Student: What surface does the binder cover on this target, a transcriptional regulator from Pseudomonadota?

Target sequence: MTEQRNDTTAKARGVFRSSDVMAAAYGIGHRYNASELARLMGRKPGEFCKKLNPDCDDRHITLAEAVAITELTGDNAILEAWSASRGKVLVELPASVVSDDDLVEQVLLAQAVFGSLMQAIHDARADGIIDRMEHGQIARIGTQVAEHVLGLISTTAVNVRQLPASASK

Starting minibinder: NFFKFLKQLLRFIIRILEQLIKIFSNSSSPNQKIIKFLLRNFERNMSEALEEIEEEEREEERRR

Predicted complex (target, then binder):
Amino acid sequence: MTEQRNDTTAKARGVFRSSDVMAAAYGIGHRYNASELARLMGRKPGEFCKKLNPDCDDRHITLAEAVAITELTGDNAILEAWSASRGKVLVELPASVVSDDDLVEQVLLAQAVFGSLMQAIHDARADGIIDRMEHGQIARIGTQVAEHVLGLISTTAVNVRQLPASASK
Amino acid sequence: NFFKFLKQLLRFIIRILEQLIKIFSNSSSPNQKIIKFLLRNFERNMSEALEEIEEEEREEERRR
């Protein structure tokens, strides 16, 4: 008889991202009134509330419903939970074209946040022991640096392309 | 490990800065030249920080 290691591994990995994601969806329903969200999506409120309930194992929200409540609320809790379960970090992309002067200011801002990162590392090292809270703070500030620098790429790509596009009308 | 995470983060950001510098390789306006200069300075500062972190990692291993 083959060992049941694969079945046990799947059950031990019962921390699949789905349970964290479903808890996030439940939280959105709690914070933003699941019955009202259902009405906005054209769903029956009682049915939708059961879909969000993590204790109700025969009902689940669809992917389309998860997208809809995210768009209706602007709350990324579902996306954040899924990203975290995959070992990923969400970063905000800038939405608009900015001037060259704005780019200078954005580069200076990104460098200032990098300075804050280096200060946080320096302060954590001064104690000789980097604890969990200091590690989290450094990771948060480092993520902010990455966000600012990624924003520069999106902005500069639009500005470079805009020069030929504005000539064409 | 903390040093591993920090090194990976800084290397990622440095790669992005290198791509940004490439975008301004043919910069013609005074502001675009300023942006290229600032990006190069930023990339240099971050590379120096990465080297300092790598040196601290080696020093910490020597104390073991």
């Amino acid at each position: 008889m083959t060992e049941q290691r694969n079945d046990t591994t799947a059950k031990a990995r019962g921390v699949f991202r789905s349970s964290d994601v479903m808890a996030a969806a439940y939280g959105i329903g709690h914070r933003y009134n699941a019955s009202e969200l259902a009405r906005l999506m054209g769903r029956k409120p009682g049915e939708f509330c059961k879909k969000l309930n993590p204790d109700c194992d025969d009902r689940h929200i669809t992917l389309a419903e998860a997208v809809a409540i995210t768009e209706l609320t602007g709350d990324n809790a579902i996306l954040e939970a899924w990203s975290a379960s995959r070992g990923k970090v969400l970063v905000e992309l800038p939405a608009s074209v900015v001037s060259d002067d704005d780019l200078v200011e954005q580069v200076l801002l990104a460098q200032a946040v990098f300075g804050s990162l280096m200060q946080a590392i320096h302060d954590a090292r001064a104690d000789g022991i980097i604890d969990r809270m200091e590690h989290g703070q450094i990771a948060r500030i480092g993520t902010q640096v990455a966000e600012h620098v990624l924003g520069l790429i999106s902005t500069t790509a639009v500005n470079v392309r805009q020069l030929p596009a504005s000539a064409s009308k | 490990n903390f040093f591993k995470f920090l090194k990976q983060l800084l290397r990622f950001i440095i790669r992005i800065l290198e791509q940004l510098i490439k975008i301004f390789s043919n910069s013609s306006s005074p502001n675009q030249k300023i942006i290229k200069f600032l990006l190069r300075n930023f990339e240099r500062n971050m590379s120096e920080a990465l080297e300092e972190i790598e040196e601290e990692e080696r020093e910490e291993e020597r104390r073991r």

Tutor: A long, mostly hydrophobic helical surface with charged residues at either end. The binder lays two helices along it. Every structure and binding effect we discuss is computed rather than measured. Each mutant is built on the best design so far, the template, and compared with it.

Student: What happens to affinity when Leu20Met/Leu38Ile is introduced into the binder?

Tutor: Predicted affinity falls sharply. In the template, Leu20 rests against target Leu152 and Ile153, and Leu38 against target Val107 and Leu108. The mutant cannot be placed reliably, so its contacts offer no explanation.

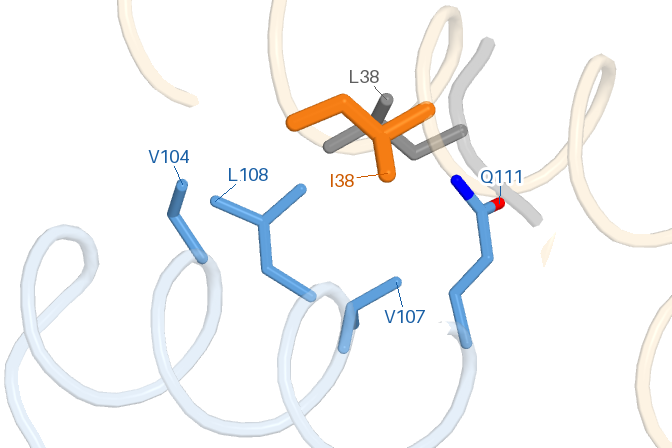
Leu38Ile near target Val107 and Leu108, with the old side chain gray, the new one orange and target residues blue. Here and below, any dashes link polar atoms that lie close in one sampled model; only those that persist from model to model count as bonds in the text.

Student: Is Ile34Glu/Ala49Gly expected to increase affinity?

Tutor: Yes, an increase is expected, and this becomes the template. Binder Glu34 settles against target Val104, which isoleucine only grazes, while Gly49 gives up most of alanine's contact with target Met118. Elsewhere, binder Phe24 gains target Leu103. Neither change can be credited alone.

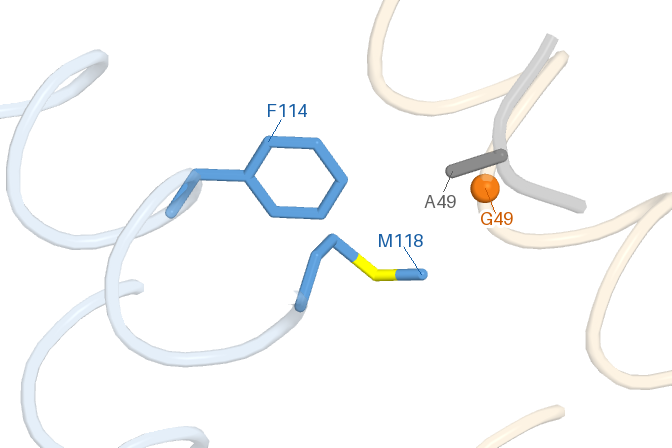
Ala49Gly beside target Phe114 and Met118.

Student: Is binding enhanced by Ile13Val/Leu17Ala?

Tutor: No, predicted binding is diminished. Valine keeps isoleucine's contacts with target Val145, Ala146 and Val149, but alanine loses leucine's hold on Val149. Shortening both side chains probably leaves this hydrophobic patch less well filled.

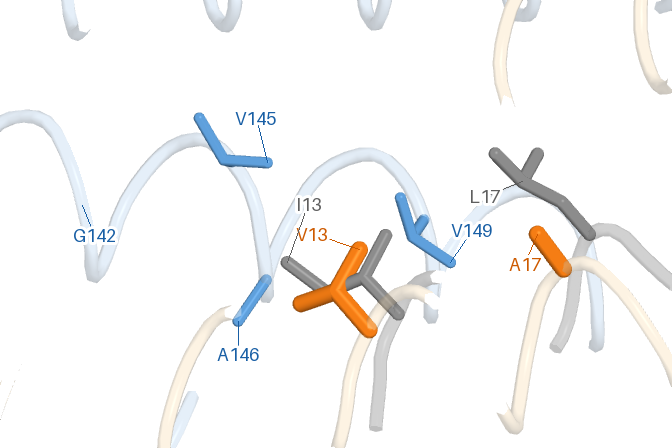
Ile13Val/Leu17Ala with target Val145, Ala146 and Val149.

Student: Is Leu9Glu/Asn26Glu a stronger binder than the template, or a weaker one?

Tutor: A weaker one, as modelled. Binder position 9 lies against target Gly142 before and after, while position 26 makes no lasting contact either way. Pressing a carboxylate against glycine may cost hydration without supplying a charged partner.

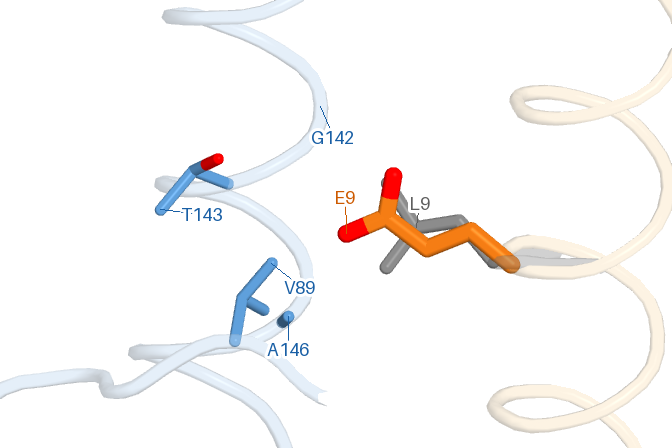
Leu9Glu near target Gly142, Thr143 and Ala146.

Student: Would you classify Leu20Phe/Phe24Ile as affinity-enhancing, affinity-reducing or neutral?

Tutor: Affinity-reducing, by prediction. At binder position 20, phenylalanine keeps target Leu152 but trades Ile153 for Leu103 and Thr156. Those are the template's partners for Phe24, whose replacement only brushes target Leu103. Moving the ring seems to redistribute packing without improving it.

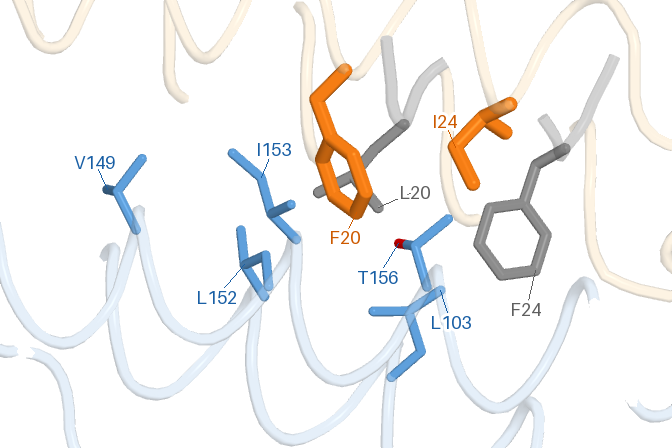
Leu20Phe/Phe24Ile among target Leu103, Leu152, Ile153 and Thr156.

Student: A colleague asks how Leu38Trp/Gly49Leu compares with the template. What is your opinion?

Tutor: It is predicted to bind far more poorly. Binder Leu38 touches target Val104, Val107 and Leu108, whereas tryptophan keeps only Leu108. The new Leu49 reaches target Phe114 and Ile121 where glycine hardly touches the surface, yet binder Glu56 loses its packing against target Arg125. The added bulk may keep the second helix from seating properly.

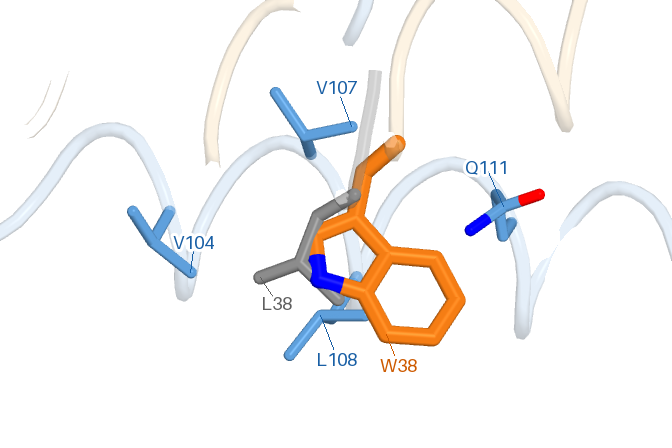
Leu38Trp with target Val104, Val107 and Leu108.

Student: What happens to affinity with Leu39Ile/Phe42Trp?

Tutor: Computed affinity drops steeply. In the template, Leu39 meets target Val107, and Phe42 nestles among target Ala110, Gln111, Phe114 and Val149. Tryptophan may be too large there, but the mutant has no dependable bound structure, and the isoleucine could also contribute.

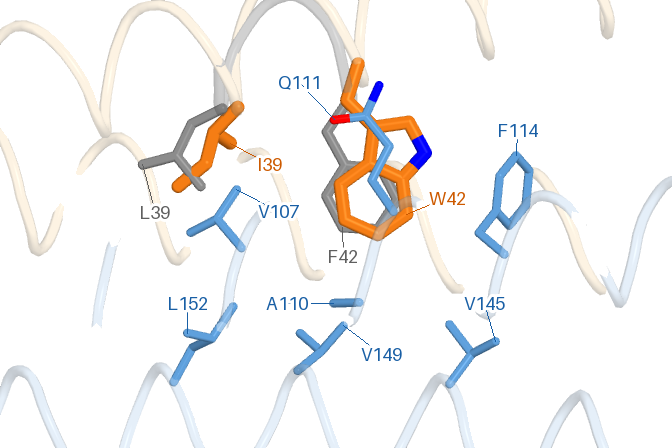
Leu39Ile/Phe42Trp near target Val107, Ala110, Gln111 and Phe114.

Student: Should we expect Ile35Phe/Leu39Asn to increase affinity?

Tutor: No, a large decrease is expected. Binder Ile35 and Leu39 normally cover target Leu103, Val104 and Val107, and where the mutant sits is uncertain. One possible cost is placing a polar amide against the target's nonpolar Val107.

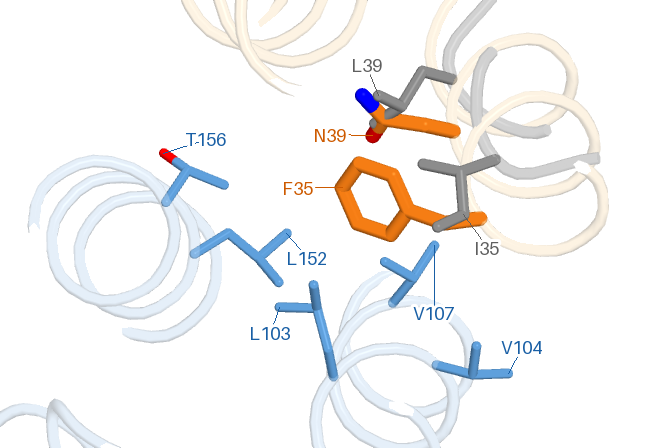
Ile35Phe/Leu39Asn beside target Leu103, Val104 and Val107.

Student: Does Phe5Arg/Glu56Phe enhance binding?

Tutor: Yes, predicted binding is enhanced, and both changes join the template. Binder position 5 lets go of target Ala139. Position 56 loses its salt bridge to target Arg125, but the new ring still lies against that arginine, and binder Glu59 takes over the bridge. Binder Glu52 also gains a hydrogen bond to target His122. This rearrangement may explain the gain, though neither change is tested alone.

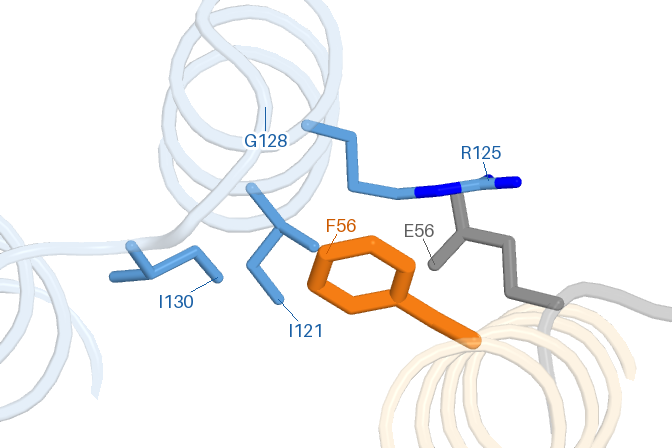
Glu56Phe with target Ile121, Arg125 and Ile130.

Student: Which describes Leu10Ala/Phe42Leu better, stronger or weaker?

Tutor: Much weaker, in the prediction. Alanine loses binder Leu10's contacts with target Phe114 and Leu117. Leucine at 42 keeps target Ala110 and Gln111 but lacks the ring's reach to Phe114 and Val149. Both changes thus withdraw from the same target phenylalanine.

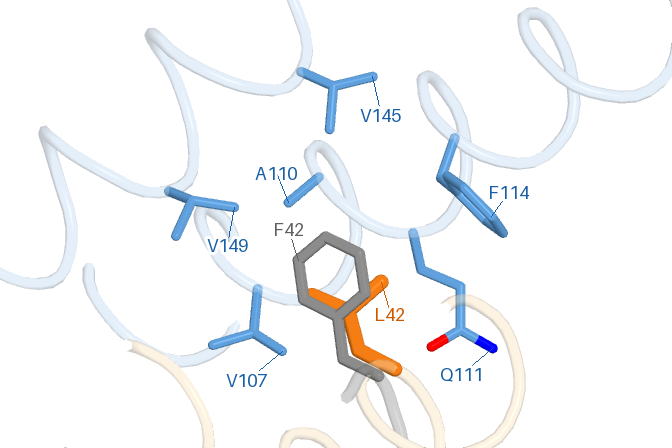
Phe42Leu near target Ala110, Gln111, Phe114 and Val149.

Student: How would you classify Lys22Glu/Phe42Leu: enhancing, reducing or neutral?

Tutor: Neutral, as computed, so the template stays. Binder position 22 has no stable target contact before or after, and Leu42 sheds the same contacts as in the previous mutant. That points to Leu10Ala, alone or combined with Phe42Leu, as the source of the previous loss.

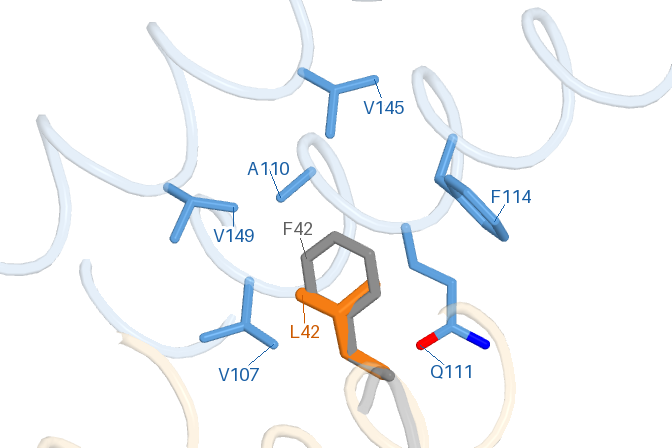
Phe42Leu with target Val107, Ala110, Gln111 and Phe114.

Student: My colleague also wonders about Leu10Asn/Ile53Val. How does it compare?

Tutor: It is expected to bind far more poorly. Asn10 only skims target Phe114 and loses Leu117. Binder Ile53 leans on target Met118 and Ile121, while valine scarcely reaches the latter. This again suggests that position 10 needs a sizeable hydrophobic side chain, although the valine may share the blame.

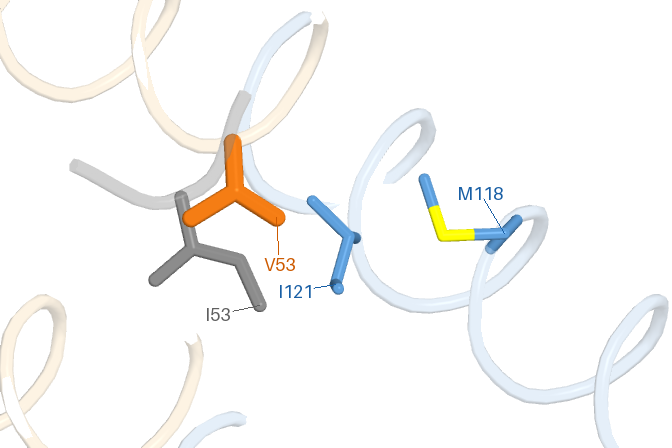
Ile53Val beside target Met118 and Ile121.

Student: What does Phe2Asp/Ile35Phe do to affinity?

Tutor: Predicted affinity holds steady, and the template stays. Aspartate replaces packing against target His135 and Ile138 with a backbone hydrogen bond to His135. Binder Phe35 keeps target Leu103, loses Val104 and adds Val107, Leu152 and Thr156. The effects may cancel, but the ring evidently can fit, casting suspicion on the asparagine in Ile35Phe/Leu39Asn.

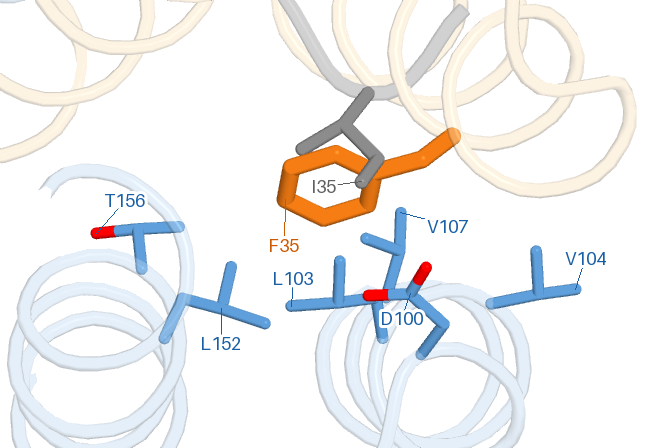
Ile35Phe among target Leu103, Val107, Leu152 and Thr156.

Student: Is Asn31Val/Leu38Asn expected to raise affinity?

Tutor: No, little difference is expected, so neither change is kept. Valine stays against target Asp100 but cannot make asparagine's hydrogen bond to Asp101. Binder position 38 shifts from target Val104 and Leu108 to Val107. A new hydrogen bond from binder Asn45 to target Gln111 may offset the losses.

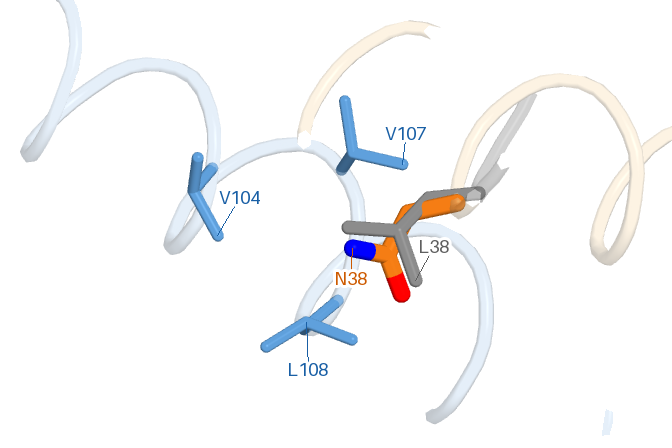
Leu38Asn near target Val104, Val107 and Leu108.

Student: Is binding enhanced by Phe3Tyr/Ile35Ala?

Tutor: Yes, modelled binding is enhanced, making this the template. Binder position 3 exchanges packing against target Ile130 for a hydrogen bond to Arg125, plausibly through the added hydroxyl. Ala35 keeps target Leu103 and releases Val104, while binder Asn31 and Gln32 gain hydrogen bonds to target Asp100. The smaller side chain may let that end settle closer, but the contributions cannot be separated.

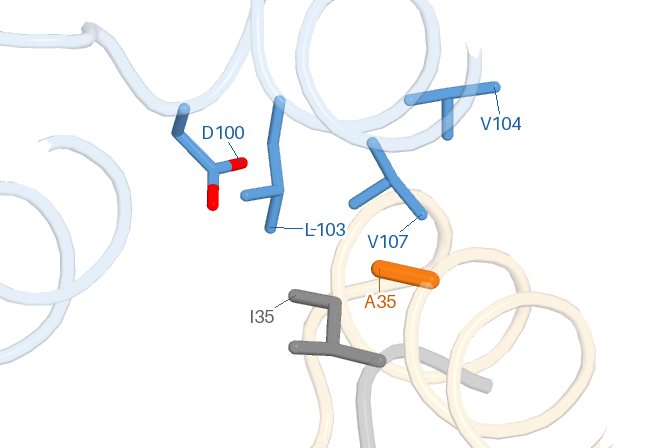
Ile35Ala with target Asp100, Leu103 and Val104.

Student: Is Phe2Ile/Asn26Ala stronger or weaker than the template?

Tutor: Neither; it is predicted to bind equivalently and is not adopted. Isoleucine covers target His135 and Ile138 as phenylalanine does, suggesting that the ring is dispensable. Binder position 26 still has no lasting target contact.

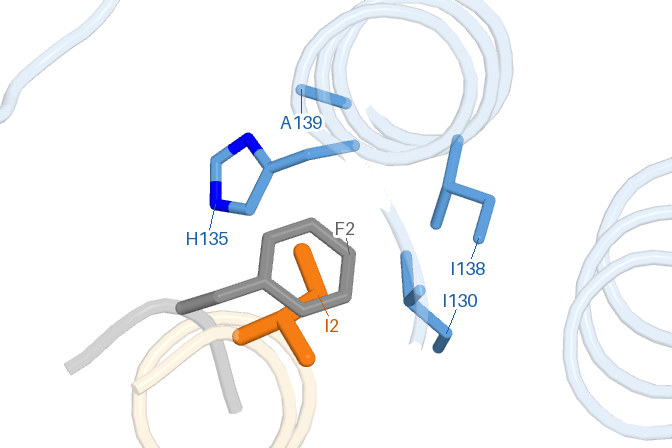
Phe2Ile beside target His135 and Ile138.

Student: Which design is best overall?

Tutor: The one carrying Phe3Tyr/Phe5Arg/Ile34Glu/Ile35Ala/Ala49Gly/Glu56Phe. It is predicted to bind far better than the starting design, with a confidently modelled interface.

Final sequence: NFYKRLKQLLRFIIRILEQLIKIFSNSSSPNQKEAKFLLRNFERNMSEGLEEIEEFEREEERRR

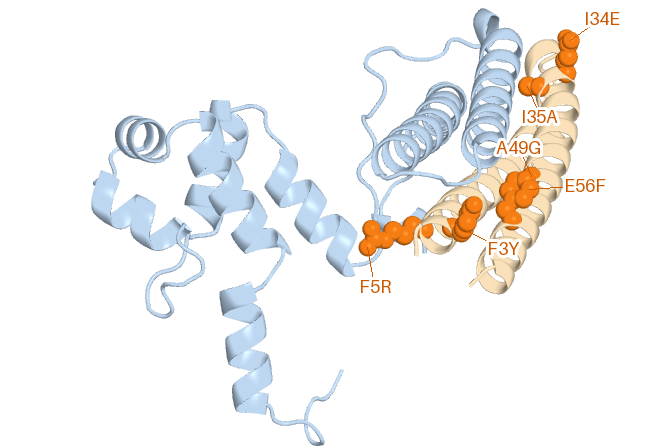
The whole final complex, with the target pale blue, the binder pale orange and side chains that differ from the start as orange spheres.

Student: What does this target want from a binder?

Tutor: The predictions favor a continuous hydrophobic face. On the binder's first helix, that means Leu10 against target Phe114, Ile13 and Leu17 around target Val149, and Leu20 and Phe24 toward target Leu152 and Thr156. On the second, it means Leu39 against target Val107, phenylalanine or leucine at 42, and Ile53 against target Met118 and Ile121.

At the ends, they favor surrounding target Arg125 with binder Tyr3, Phe56 and glutamates at 59 and 60, and offering hydrogen bonds to target Asp100. Binder positions 2 and 35 appear to accept varied side chains.

They disfavor small or polar residues at binder position 10, charge at 9, asparagine at 39, shortening 13 and 17 together, and moving the ring from 24 to 20. Extra bulk at 42, or at 38 and 49 together, also looks costly. Since every mutant pairs two changes, these preferences for single positions remain inferences.